User: The target is the ribosomal silencing factor RsfS from Spirochaetota: MTDRLKVEEQEIVDISRECAQVLSEKKGLDIVIMDLRCVNSYLDYFLIATGNSRIHCRSMARDAEKFIHSKGLRQRNKPDYESGWIILDFNELIVHIFTHELREYYQLERLWGDATEITY
The starting design is a 72-residue minibinder: MSKLVEEILDEIARKSPLLALIVRRFIRAAYENDDIDDDDIVKEIKKLYERYKDFPGGPVLLELIKSKIINQ

Co-folded model of the target and the binder:
Amino acid sequence: MTDRLKVEEQEIVDISRECAQVLSEKKGLDIVIMDLRCVNSYLDYFLIATGNSRIHCRSMARDAEKFIHSKGLRQRNKPDYESGWIILDFNELIVHIFTHELREYYQLERLWGDATEITY
Amino acid sequence: MSKLVEEILDEIARKSPLLALIVRRFIRAAYENDDIDDDDIVKEIKKLYERYKDFPGGPVLLELIKSKIINQ
């Protein structure tokens, strides 16, 4: 076990924090970063944000993509940019951008309520 | 991955893109591990069902369990 694994973990955390700031500057709301590694075998980190419309969510998603691509992470999915729940899958980091209505409906944070929240 | 499994995953994804992503990650990992047999796969899908059955798309996981097509 090596410093490489710890460095990669810290890189993802730093990218998540910076992306949260990008979304905040785009007027995203209720932005949360969750560390799921201790409570889920298939997921590492979530970044969750709310937009005020589907168009706003799409704009937030495009900015998040540009930022995260600039950090060298490969995107694994083709998102549904017109959805009220946009998922950007970068493997270790999954970005969720919801309309307000769907944020309340799914309550994604409660599904792993014992996960660690990361401050940004 | 069989056509029927893909159709079930698409139905899950229409209700919950995240749940479909989790199931796809598991199925991919299971197929890449020669030590995992069909009964192990079904057992893990049952665990996913029990955890996510009240989440949108969760009930559709029963179709994966009933079909045993993950193993075919």
How does it sit?

Model: The binder's second helix lays Pro17, Leu18, Leu21 and Ile22 against a largely hydrophobic target surface that includes Phe46, Trp85, Ile87, Ile94 and Trp112. Its third helix and the following loop reach the target's Tyr105, Tyr106 and Leu111. All structures and effects here come from computation, not from experiment.

User: The binder's Lys15, in the first helix, hydrogen-bonds through its backbone to the target's Tyr106. What does K15E do?

Model: Computed binding holds about steady. Glu15 keeps the bond, which probably explains why reversing the charge matters so little.

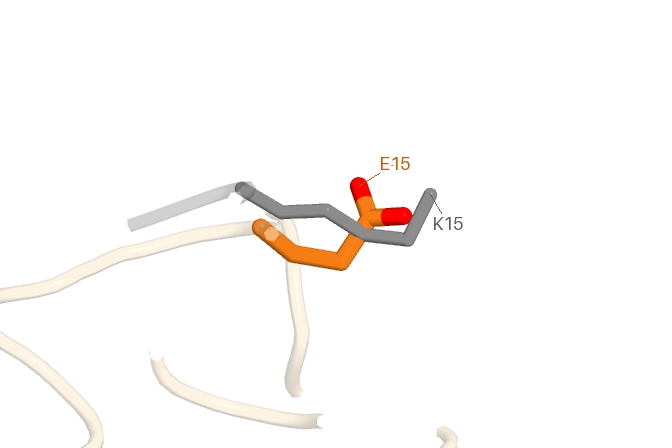
K15E, with the old side chain gray and the new one orange; target residues, blue in these close-ups, are too distant to appear here. Here and below, any dashes link polar atoms that lie close in one sampled model; the discussion ignores those that don't recur across predictions.

User: Binder Leu21 rests against the target's Asp89 and Ile94. What about L21M?

Model: There is no real change in computed binding. The pose shifts, and Met21 meets target Ile87 instead. Binder Leu18 and Ile22 lose contacts while Ile36, Arg51 and Phe55 gain some, so the changes may cancel.

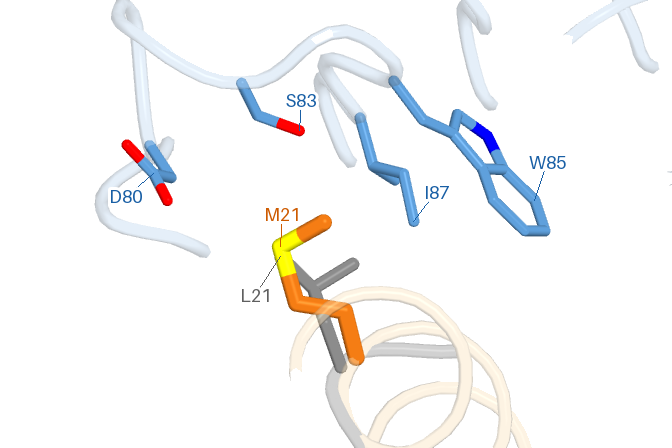
L21M near target Trp85 and Ile87, with the old binder overlaid on the new pose.

User: Arg25, in the binder's second helix, forms a salt bridge with target Asp89 and hydrogen-bonds to the backbone of Tyr42 and Asn91. How does R25A fare?

Model: Computed binding goes down, and the variant has no reliable placement. Alanine can supply neither the charge nor those hydrogen bonds.

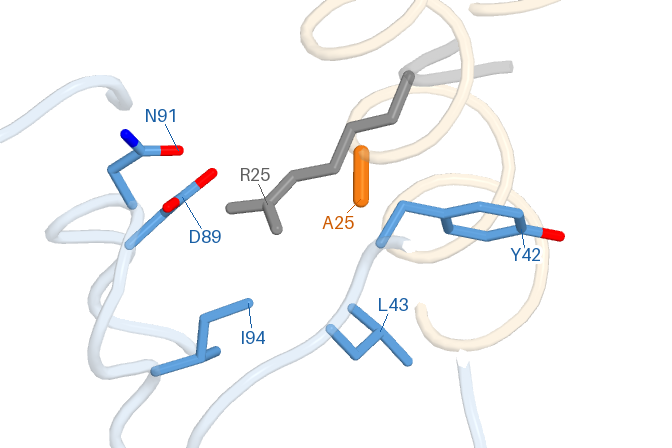
R25A beside target Tyr42, Asp89 and Asn91.

User: Pro56, in a binder loop, lies against the target's Tyr105 and Tyr106. And P56L?

Model: It lowers computed binding and leaves the pose uncertain. Proline's rigid ring may both shape the loop and fit the tyrosines.

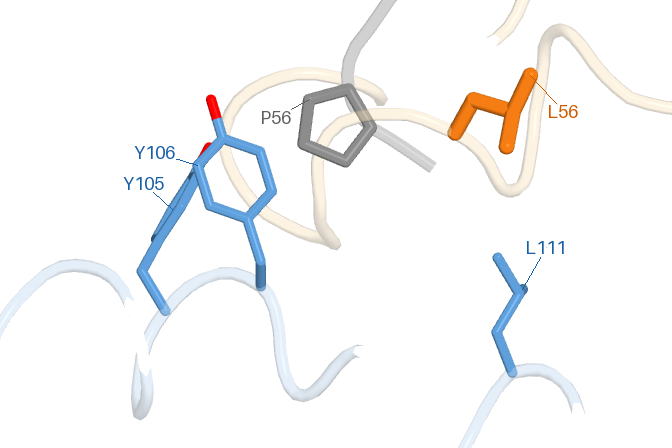
P56L overlaid on the earlier pose, by target Tyr105 and Tyr106.

User: Back at binder Lys15, with its backbone bond to target Tyr106, what does K15Q do?

Model: Computed binding stays about level. The bond persists, again suggesting that the side chain matters little.

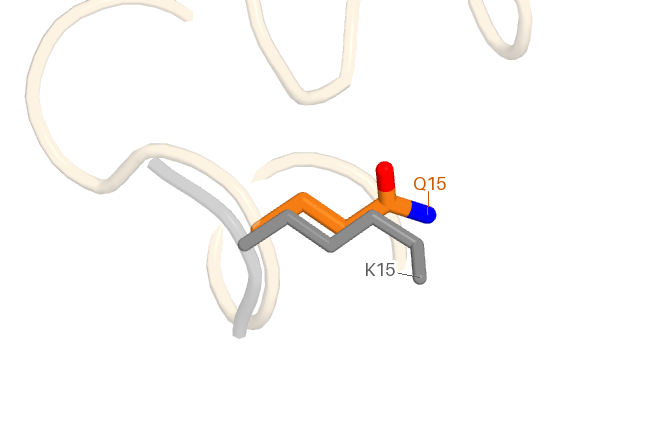
K15Q, with no target residue near enough to draw.

User: Binder Leu18 nestles among the target's Phe46, Trp85, His96, Leu108 and Trp112. What happens with L18V?

Model: The variant roughly matches the baseline in computed binding. In a shifted pose, Val18 touches target Trp85, Ile87 and Leu108. Binder Tyr52 and Phe55 lose contacts, but Ile36 and Ile41 reach target Tyr42, perhaps compensating.

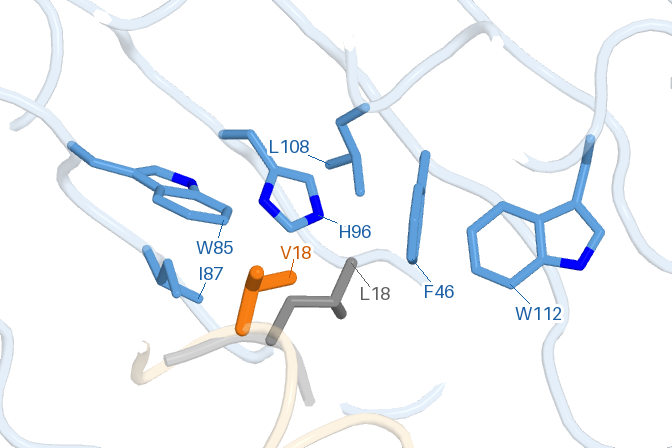
L18V among target Phe46, Trp85, Ile87 and Leu108.

User: Ser16, in the binder loop before the second helix, only grazes target Trp85. What about S16N?

Model: Computed binding goes up, making this the new baseline. Asn16 lies against Trp85, and its larger amide probably covers the ring better, although binder Phe55 loses touch with target Trp85 and Leu108.

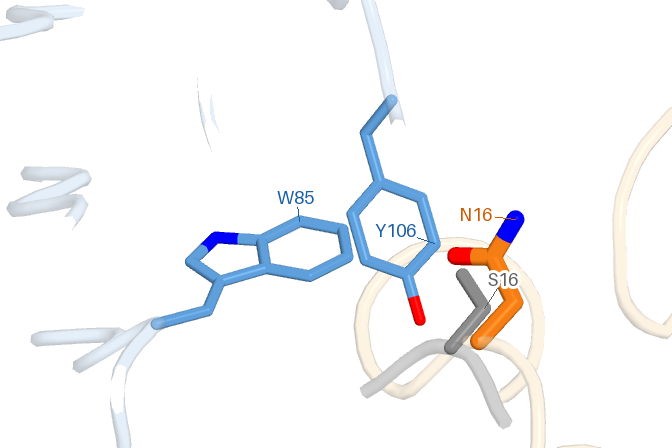
S16N beside target Trp85 and Tyr106.

User: On that baseline, R25Y replaces the binder arginine bonded to target Asp89, Tyr42 and Asn91. What follows?

Model: Computed binding goes down sharply, with no dependable pose. A bulky, neutral ring is probably a poor substitute for arginine's charged tip.

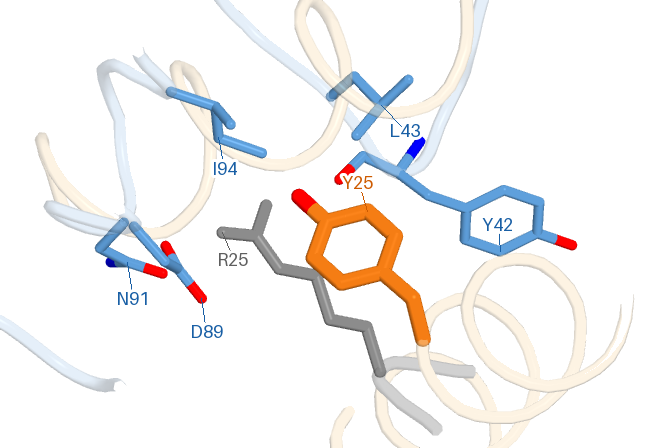
R25Y overlaid on the earlier pose, near target Tyr42, Asp89 and Asn91.

User: And R25K, at that same salt bridge and pair of backbone bonds?

Model: Computed binding drops. Lys25 keeps the bridge to target Asp89 and touches Leu43 and Ile94, but both backbone bonds disappear. Charge alone seems insufficient without arginine's broad array of hydrogen-bond donors.

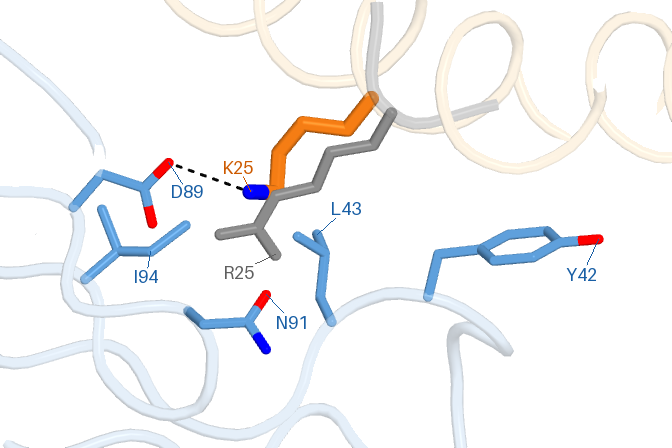
R25K among target Leu43, Asp89 and Ile94.

User: What if R25I replaces the arginine in that polar network?

Model: The loss in computed binding is large, and the binder's position becomes unclear. Isoleucine offers no polar partner to target Asp89 or the nearby backbone.

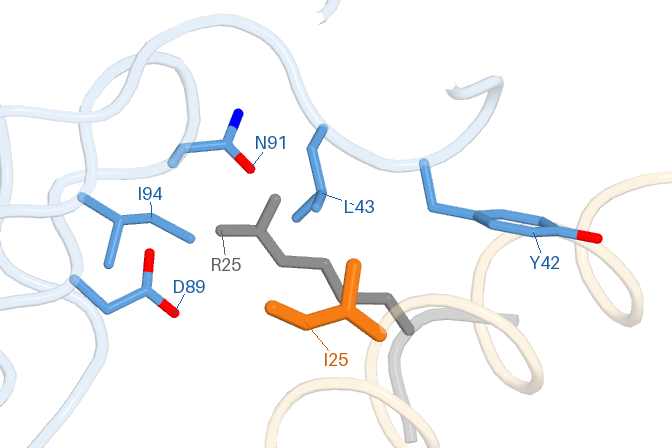
R25I overlaid on the earlier pose, near target Asp89 and Asn91.

User: Arg51, in the binder's third helix, hydrogen-bonds to the backbone of target Leu111. How does R51F do?

Model: Computed binding falls steeply, and no trustworthy pose emerges. Phenylalanine's side chain cannot donate that bond, which may be the cause.

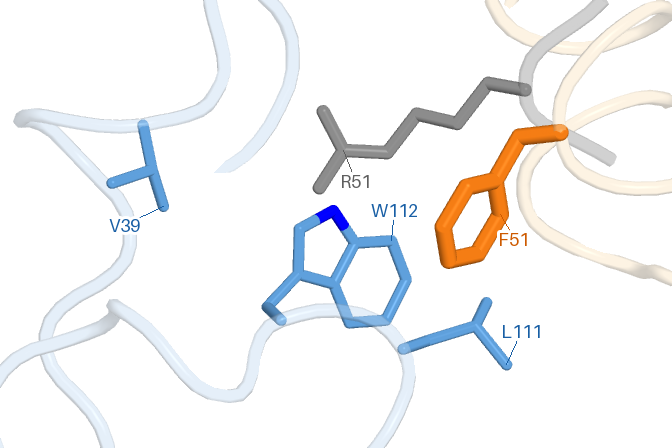
R51F overlaid on the earlier pose, by target Leu111 and Trp112.

User: L18K changes the binder leucine surrounded by target Phe46, Trp85, His96, Leu108 and Trp112. What is the result?

Model: Computed binding goes far down, without a settled placement. This pocket accepts valine, but burying lysine's charge there is probably costly.

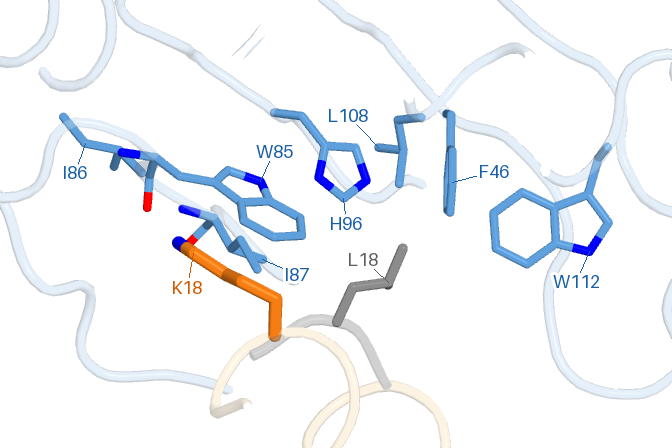
L18K overlaid on the earlier pose, among target Phe46, Trp85 and Trp112.

User: What about L21F, where the binder's leucine meets target Asp89 and Ile94?

Model: It cuts computed binding heavily and leaves the arrangement in doubt. A rigid ring may not fit where flexible methionine can adjust.

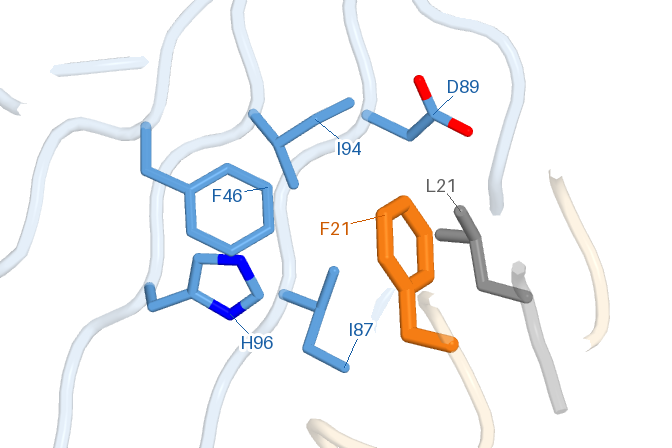
L21F near target Ile87, Asp89 and Ile94.

User: And P56R, replacing the binder proline against target Tyr105 and Tyr106?

Model: Computed binding goes down a long way, with no reliable pose. As with leucine, losing the compact ring may be the problem.

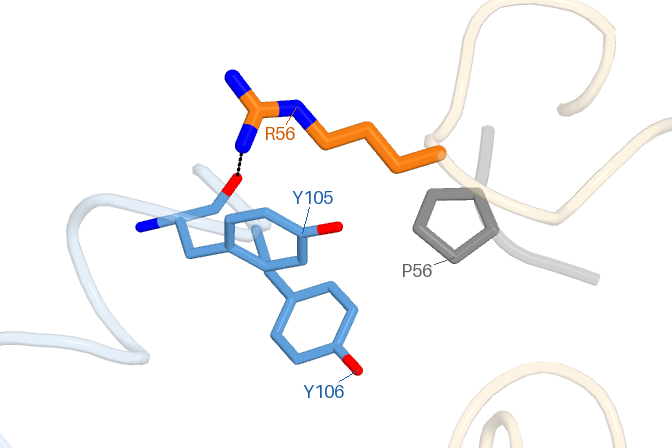
P56R beside target Tyr105 and Tyr106.

User: R25Q puts an amide where the binder's arginine engages target Asp89, Tyr42 and Asn91. How does it compare?

Model: Computed binding is much lower, and the pose is unresolved. Glutamine can hydrogen-bond, but it probably lacks the reach and charge needed here.

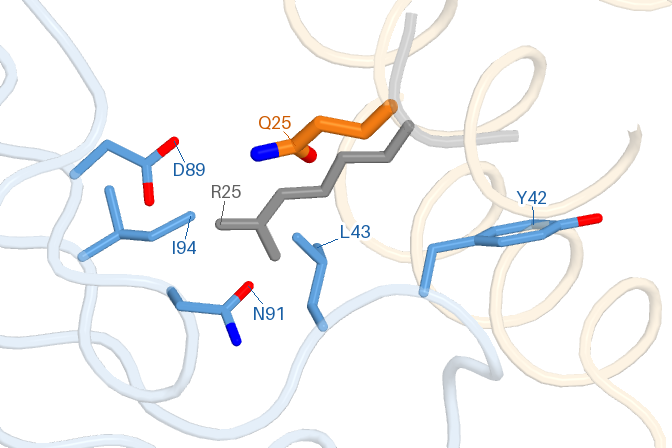
R25Q overlaid on the earlier pose, near target Tyr42, Asp89 and Asn91.

User: Phe26, in the binder's second helix, leans on target Tyr42. What does F26V do?

Model: Computed binding goes up substantially, and this variant, which retains S16N, becomes the baseline. Val26 still touches Tyr42, and now binder Arg25 does too. Binder Asn16 gains contact with target Tyr106 and Arg51 with Leu111, while Leu18 loses target Trp112. The smaller side chain may let the binder seat more closely.

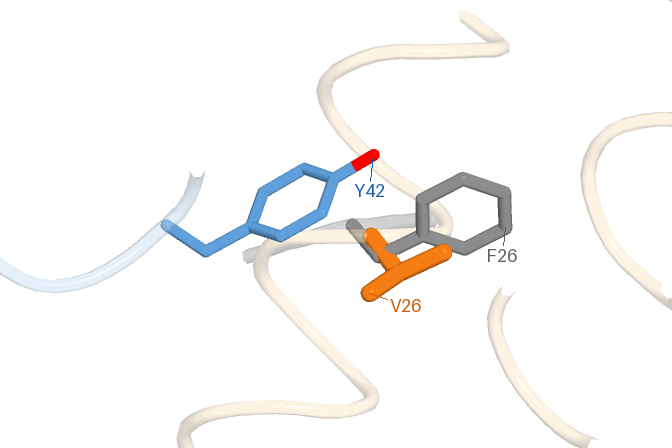
F26V beside target Tyr42.

User: Binder Asn16 now touches target Trp85 and Tyr106. What about N16Q?

Model: Computed binding drops markedly. Gln16 touches the same two rings, though binder Phe55 loses target Gln107. The extra length may fit poorly, but the contacts do not explain so large a loss.

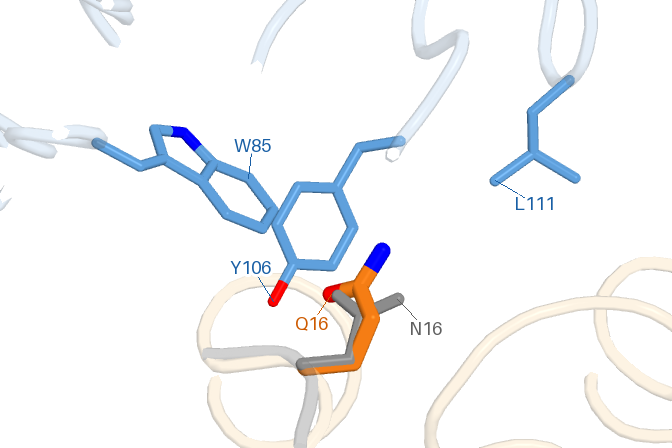
N16Q by target Trp85 and Tyr106.

User: And L21A, at the binder leucine against target Asp89 and Ile94?

Model: It brings a large fall in computed binding. Ala21 hardly reaches either residue, probably leaving a gap. Binder Arg28 also approaches the like-charged target Arg76, and binder Arg51 loses a salt bridge to target Asp114.

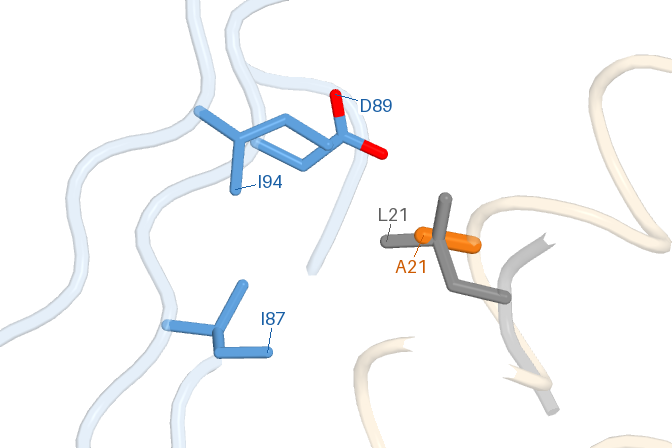
L21A near target Ile87, Asp89 and Ile94.

User: In the baseline, binder Arg51 has that bridge, its backbone bond to target Leu111, and contact with Leu111 and Trp112. What does R51M do?

Model: Computed binding goes down strongly. Met51 makes no consistent target contact, and binder Tyr52 loses a hydrogen bond to target Trp112. Together with the phenylalanine variant, this suggests that hydrophobic bulk cannot replace arginine's polar tip.

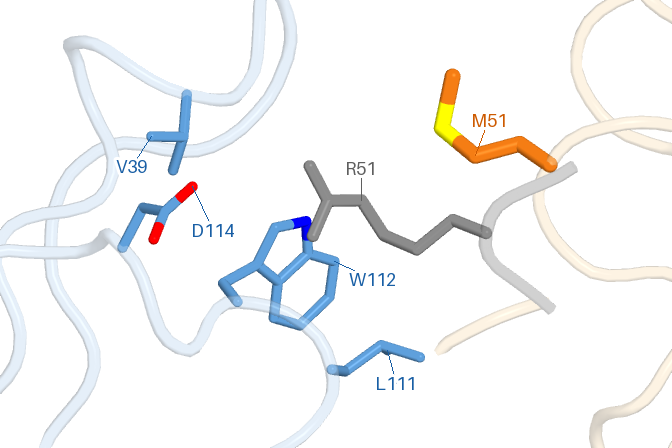
R51M near target Leu111, Trp112 and Asp114.

User: Which design is best overall?

Model: The one carrying S16N and F26V, whose modelled interface is confident and whose computed binding is far above the start: MSKLVEEILDEIARKNPLLALIVRRVIRAAYENDDIDDDDIVKEIKKLYERYKDFPGGPVLLELIKSKIINQ

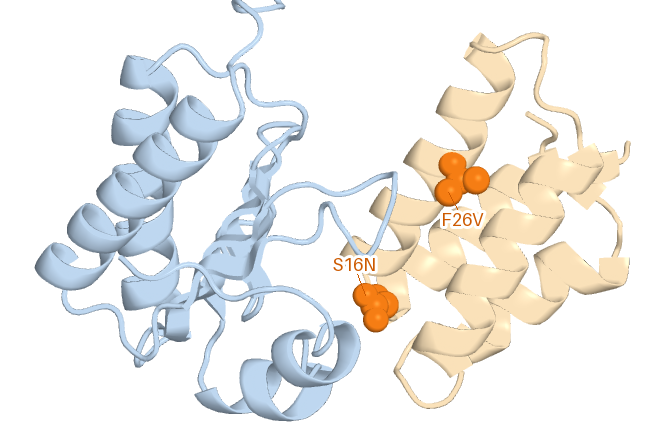
The final complex, with the target pale blue, the binder pale orange and the substituted side chains as orange spheres.

User: So what does this target want from a binder?

Model: The predictions favor a hydrophobic center flanked by two arginines. Binder Arg25 pairs with target Asp89 and the backbone of Tyr42 and Asn91, while binder Arg51 engages target Leu111 and Asp114. Between them, binder position 18 suits leucine or valine, and position 21 leucine or methionine. The target's aromatic residues favor compact partners: asparagine at 16 against Trp85 and Tyr106, valine at 26 against Tyr42, and proline at 56 against Tyr105 and Tyr106. Position 15 tolerates lysine, glutamate or glutamine.

They disfavor replacing either arginine or Pro56, burying a charge at 18, placing alanine or phenylalanine at 21, and lengthening Asn16 to glutamine.